Substitutions in a minibinder against a toxin deaminase

An arginine, carried on a strand beside a proline-rich loop, is the most distinctive residue of this site on the nucleic acid/nucleotide deaminase of a polymorphic toxin system from Actinocrispum wychmicini. The binder is a helical protein of 69 residues. All structures and binding changes described here are computed by a model, not measured.

Target sequence: MSASITNSHGDSYPPQAAGLVENLPQRVTPSAQERTVGVTRIGDRVLPPIMSGYDPVFSELACRRLAAIGIDPAMLKSHVEVKLAALMIDTGQTQATVAINYTPCGFEVRRFAPDTCHRVLDDMLPPGYTLTVYGTTQDNAPFEWTYGRRNG

Starting binder: QEEEEELMEEESEEIEELYSKLGFDDEDDSNDSYGIYRKFFKSFKPTSVEDYELVLAILKVIARVKAEQ

Predicted complex (target, then binder):
Amino acid sequence: MSASITNSHGDSYPPQAAGLVENLPQRVTPSAQERTVGVTRIGDRVLPPIMSGYDPVFSELACRRLAAIGIDPAMLKSHVEVKLAALMIDTGQTQATVAINYTPCGFEVRRFAPDTCHRVLDDMLPPGYTLTVYGTTQDNAPFEWTYGRRNG
Amino acid sequence: QEEEEELMEEESEEIEELYSKLGFDDEDDSNDSYGIYRKFFKSFKPTSVEDYELVLAILKVIARVKAEQ
Repeated sequence: MSASITNSHGDSYPPQAAGLVENLPQRVTPSAQERTVGVTRIGDRVLPPIMSGYDPVFSELACRRLAAIGIDPAMLKSHVEVKLAALMIDTGQTQATVAINYTPCGFEVRRFAPDTCHRVLDDMLPPGYTLTVYGTTQDNAPFEWTYGRRNG
Repeated sequence: QEEEEELMEEESEEIEELYSKLGFDDEDDSNDSYGIYRKFFKSFKPTSVEDYELVLAILKVIARVKAEQ
């Protein structure tokens, strides 16, 4: 059983996400058309949230990076994790963590969704780049996964 | 240490130039990354070379994308 912390909405996250999850909204309810929110840490700096949905800066970065690896960007360019990965690449930031009020798409249904965040992030990130995602599951359990290709 | 201070001064000047190019003095409250990051960077106070480099890298990306649109 993994240790967890609970934010003001009762959502459980890994303890390592302390300082990131306090301002996250409640866990996304898909039927309510809620946006996923991600709070990113790079080094010791916490950045403003990244929202799911189209964004003129981050979705365009994501679109470019997805296209470069042969992935149709239409759906994934709007996802928090993909936007953040594209930003990491374009800024040279090789390490980042992000807490999201959801789980990466494809994690809970990965066998039916081959072009999802959970599957694509490892291919998208260049060697030496890693992204750790903290989240909260539909069963209110902490989620953690580290994406990135091993070099060499 | 003197080289770090020179680097921070140069980066601070470049950051100020990018702030002007991005229109940080505007009262734009858009809910997209332009508005959100503009507000963040107006109050952001970098305190190390790493902070300056991060801010500069992000501002350069935002400015580049804005110019391409």

Each round makes substitutions in the running best, initially the starting binder, and is judged against it.

Round 1. V61->E replaces a valine lying against target L61 and D90, and Q69->M removes a hydrogen bond to the backbone of target P56. The pair is a large predicted loss for binding. Binder E61 sits close to target D90, while M69 merely rests on target P56. Charge repulsion and the missing bond may both contribute.

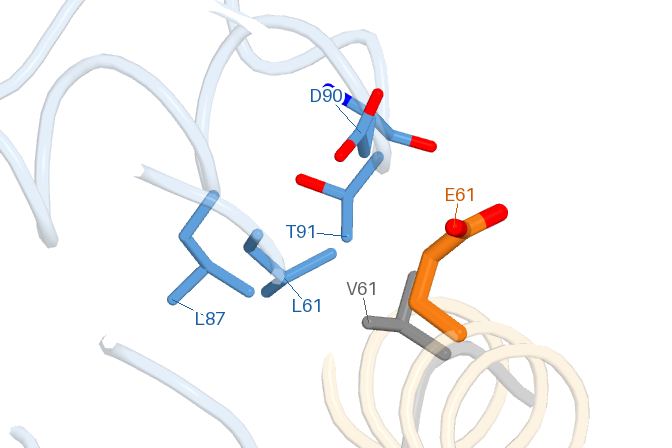
V61->E near target L61, L87, D90 and T91, with the old side chain gray, the new one orange and the target blue. In every panel, a dashed line is a polar contact in that particular model; some don't hold up in repeat predictions, and the text doesn't count them.

Round 2. A57->Y and V65->W enlarge residues that touch target T91 and target V57 and L61, respectively. Per the model, binding moves sharply downward. The variant cannot be placed reliably, so crowding by the rings is only a conjecture.

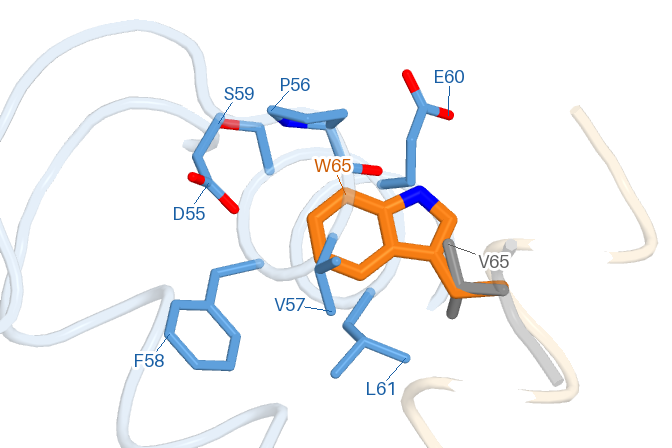
V65->W overlaid on the earlier pose, near target P56, V57, F58 and L61.

Round 3. Y37->I, F40->L and Q69->L alter the tyrosine against target P48 and F58, the phenylalanine against target P48, and the glutamine bonded to target P56. The predicted call is reduced binding. Binder L40 keeps its contact, but I37 has no stable partner and L69 only grazes the target. Either loss could be responsible.

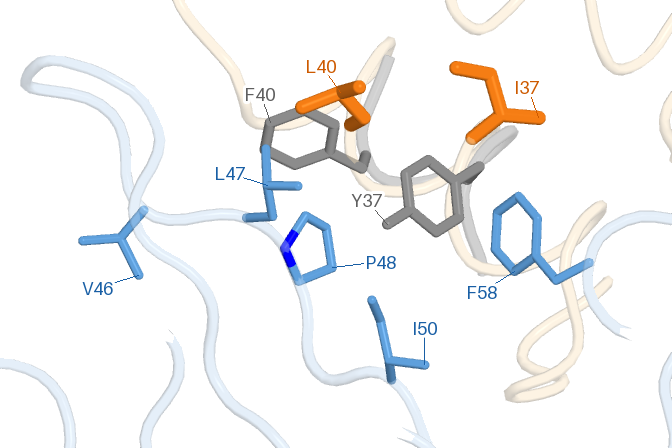
F40->L and Y37->I near target L47, P48, I50 and F58.

Round 4. Y34->M replaces a ring resting on target P56 and V57. This variant is expected to bind about as well as the running best, and is not kept. The methionine retains only target V57, suggesting that the proline contact is dispensable.

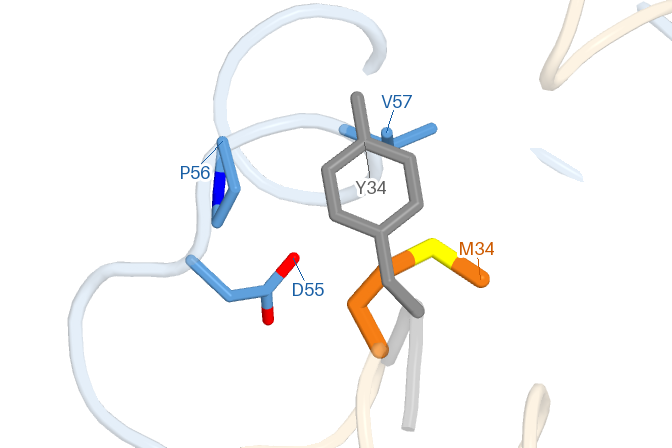
Y34->M near target D55, P56 and V57.

Round 5. Y34->F removes the hydroxyl from the same ring over target P56 and V57. The substitution is binding-neutral in the model, and the tyrosine stays. Phenylalanine keeps both contacts, so the hydroxyl appears to add little.

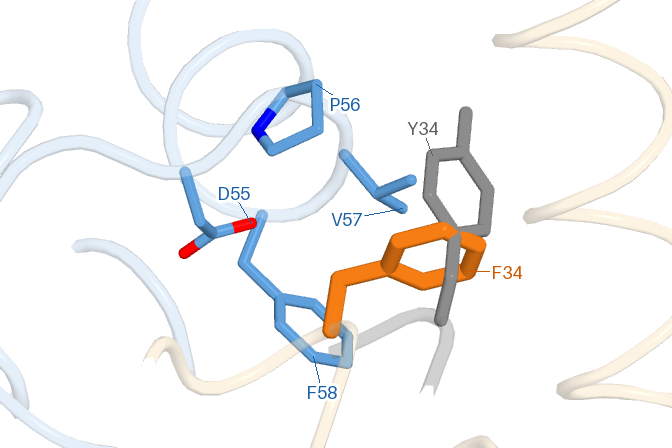
Y34->F near target D55, P56, V57 and F58.

Round 6. I36->V, Y37->E and I58->A shrink residues that together cover target L47, P48 and F58. Modelled binding falls far below the running best. No dependable pose emerges; the combined loss of nonpolar surface is a plausible cause.

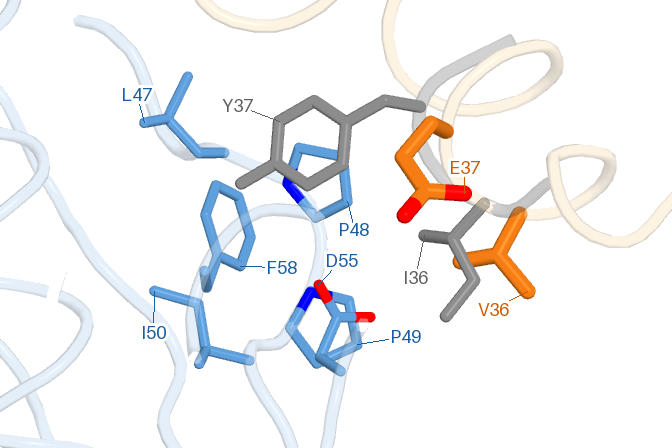
Y37->E and I36->V overlaid on the earlier pose, near target L47, P48, D55 and F58.

Round 7. Y37->D alone changes the ring against target P48 and F58. The prediction is weaker binding. The aspartate makes no lasting contact, probably because a short, charged side chain can neither reach nor complement this nonpolar surface.

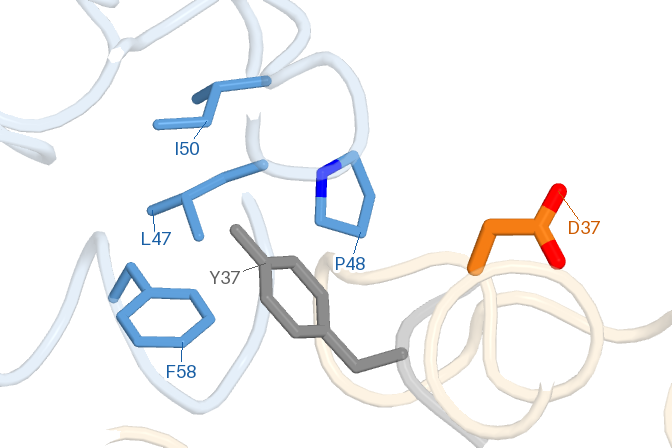
Y37->D near target L47, P48, I50 and F58.

Round 8. I36->Q puts an amide in place of an isoleucine touching target P48. The variant is expected to bind better and becomes the running best. The pose shifts: binder Q36 only brushes target Y54, D55 and P56, while binder Y37 leaves target P48 and hydrogen-bonds to target D55. The benefit seems to come from this reseating more than from the glutamine's own contacts.

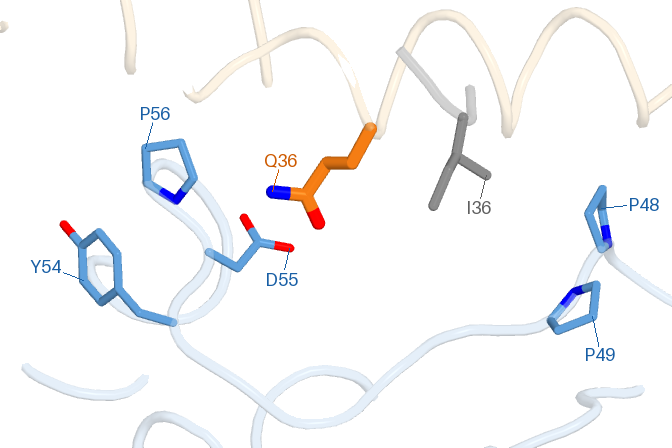
I36->Q near target P48, P49, Y54, D55 and P56.

Round 9. P46->I replaces a loop proline in faint contact with target R45. The substitution is a predicted loss for binding. The isoleucine finds no steady partner, and the backbone hydrogen bond from binder F44 to target R45 disappears. The rigid proline may hold the loop in shape.

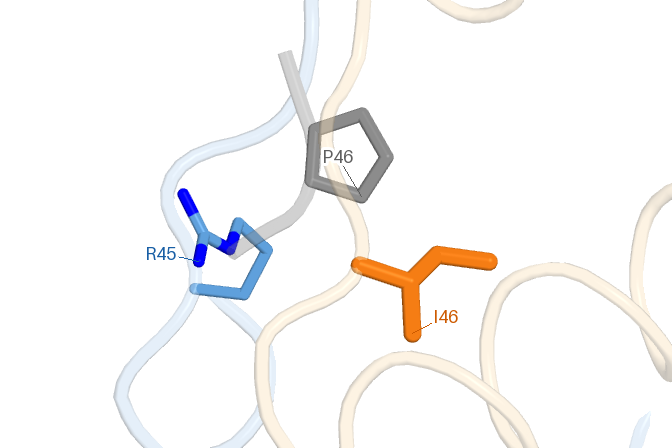
P46->I near target R45.

Round 10. Y37->D changes a tyrosine now spanning target D55 to F58, while F40->Y and F44->T change rings against target L47 and P48, the latter also contacting target R45. Per the model, binding drops steeply. In a shifted pose, binder D37 is disengaged, Y40 keeps only target P48, and T44 keeps only target R45. Lost nonpolar coverage is the likely cost, consistent with round 7.

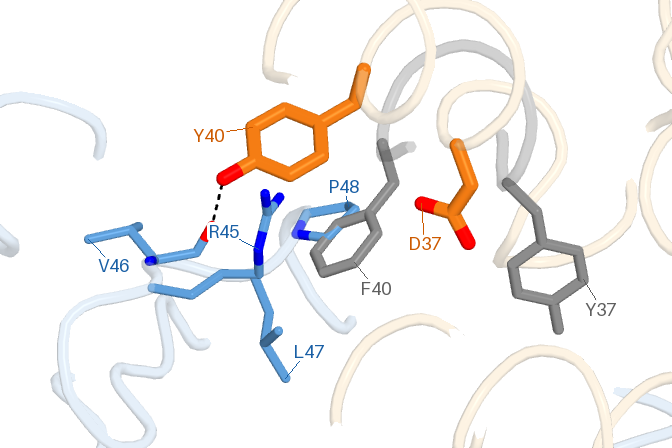
Y37->D and F40->Y, with the old binder overlaid on the new pose, near target R45, L47 and P48.

Round 11. F41->M replaces a ring with no stable target contact, and T47->E a threonine that skims target R45. The predicted call is enhanced binding, and both substitutions are carried forward. The pose shifts again, with binder M41 reaching target P48 and binder E47 forming a salt bridge to target R45, which binder D51 already engages in the starting design. Charge complementarity is an attractive explanation, but neither substitution is tested alone.

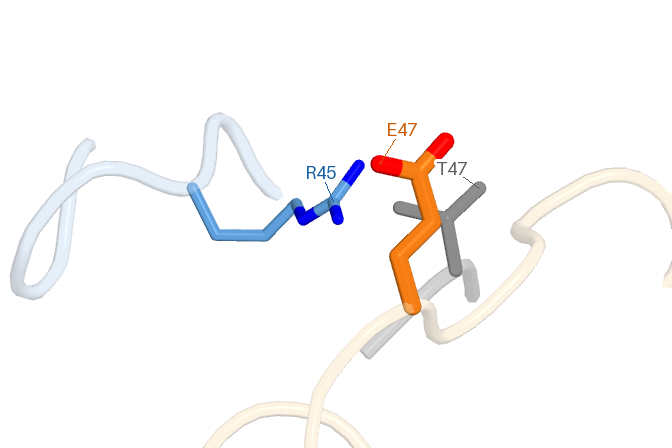
T47->E near target R45.

Round 12. D32->F, Y34->F and F44->D alter residues touching, in turn, target D55, target D55 and V57, and target R45 and L47. This variant is expected to bind much worse. Binder F32 makes no steady contact, F34 stays on target V57, and D44 gains a salt bridge to target R45 but abandons target L47. Since Y34->F was neutral earlier, suspicion falls on the other two.

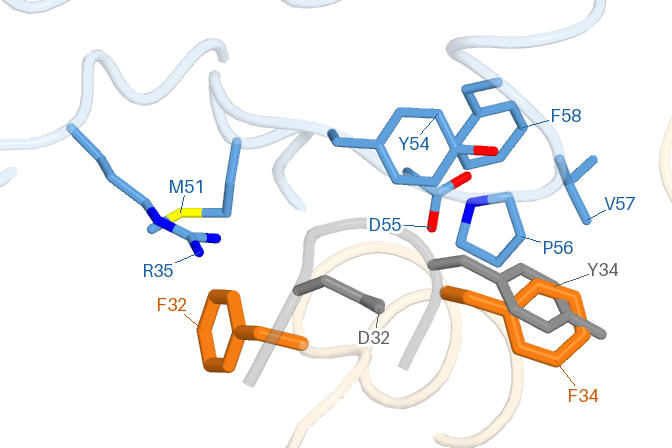
D32->F and Y34->F near target R35, M51, D55, P56 and V57.

Round 13. Q1->S changes a terminus without steady target contact, F40->L a ring on target P48 and P49, and F44->M a ring on target R45 and L47. The set is a predicted gain for binding and becomes the running best. Binder L40 touches target P48, M44 covers target L47 and P48, and binder S33 gains a hydrogen bond to target K83. Flexible aliphatic chains may fit this ridge more closely, though the credit cannot be divided.

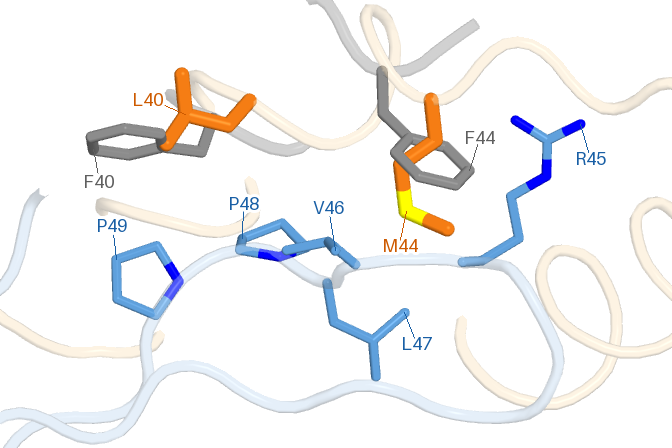
F44->M and F40->L near target R45, L47, P48 and P49.

Round 14. E47->P removes a salt bridge to target R45, V61->F enlarges a residue against target L61, D90 and T91, and I62->Y enlarges one against target V57. Per the model, binding moves far downward. The placement is too uncertain to show why, although rings on this binder helix also accompany the loss in round 2.

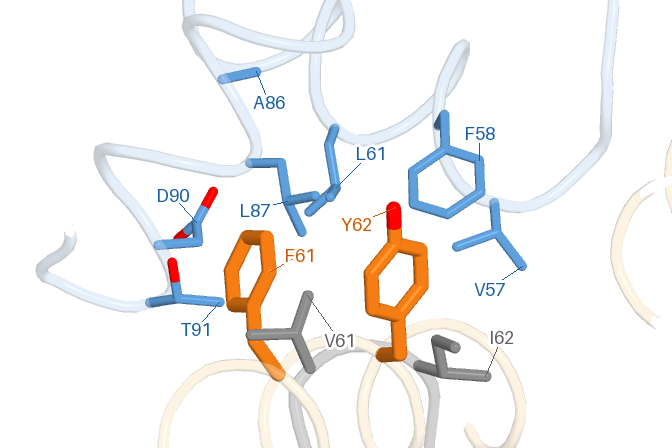
V61->F and I62->Y overlaid on the earlier pose, near target V57, L61, D90 and T91.

Round 15. Q36->E and Y37->E acidify residues now touching target P49 and M51, and target P48 and F58, respectively. The prediction is greatly reduced binding. The pose shifts, bringing both glutamates near target D55. Despite a backbone hydrogen bond from binder E36, repulsion between binder E37 and that aspartate probably compounds the loss of the ring.

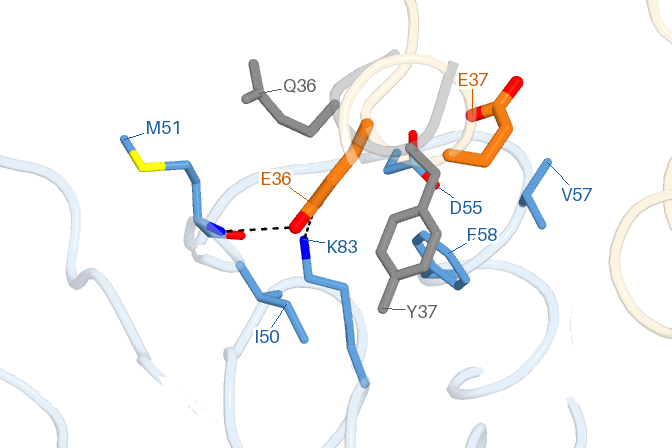
Y37->E and Q36->E, with the old binder overlaid on the new pose, near target M51, D55, F58 and K83.

Round 16. Q36->W replaces the glutamine against target P49 and M51, and D51->I an aspartate paired with target R45. The variant is expected to bind far worse. The tryptophan keeps only target P49, and the salt bridges from binder positions 47 and 51 both vanish. Leaving the arginine without these partners is a likely cause, though the tryptophan may share the blame.

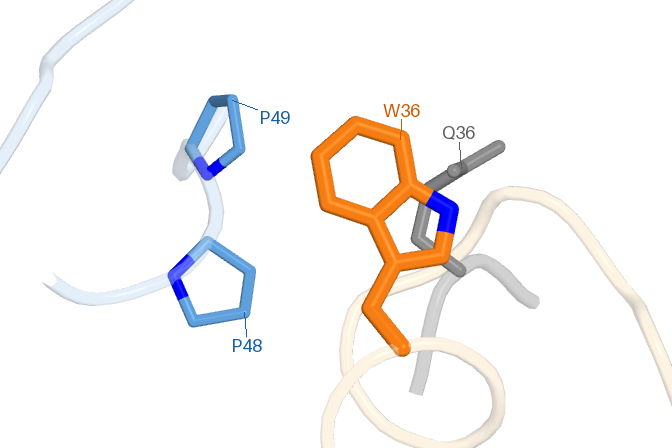
Q36->W near target P48 and P49.

The best design is that of round 13, carrying Q1->S, I36->Q, F40->L, F41->M, F44->M and T47->E. It is predicted to bind far better than the start, with a confidently modelled interface.

Final binder: SEEEEELMEEESEEIEELYSKLGFDDEDDSNDSYGQYRKLMKSMKPESVEDYELVLAILKVIARVKAEQ

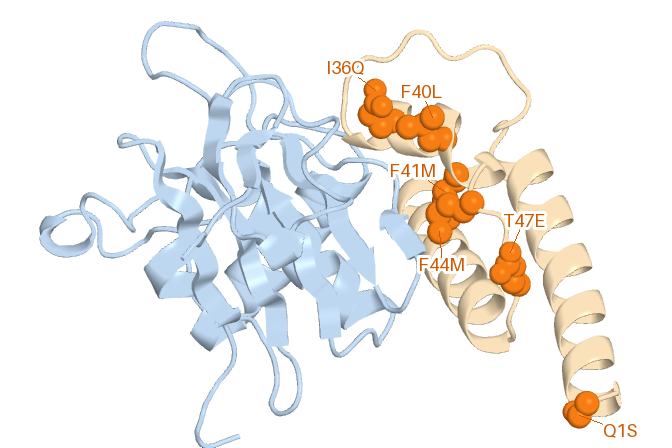
The final complex, with the target pale blue, the binder pale orange and the side chains that differ from the start as orange spheres.

The predictions favor a binder that meets target R45 with acids at positions 47 and 51, from a loop that retains proline at 46. They favor nonpolar cover for target L47, P48 and F58, supplied by binder Y37, L40, M44 and I58. Glutamine is preferred to isoleucine at binder position 36, serine at 33 provides hydrogen bonds to target M51 and K83, and position 34 tolerates tyrosine, phenylalanine or methionine.

Along the binder's last helix, the favored design keeps compact aliphatic residues at 57, 61, 62 and 65, with salt bridges from binder R64 to target D90 and from binder E68 to target R64. The predictions argue against an acid at binder position 37. More tentatively, since the evidence comes from combined substitutions, they argue against acids at 44 or 61, bulky rings on that last helix, and removal of the charges that meet target R45.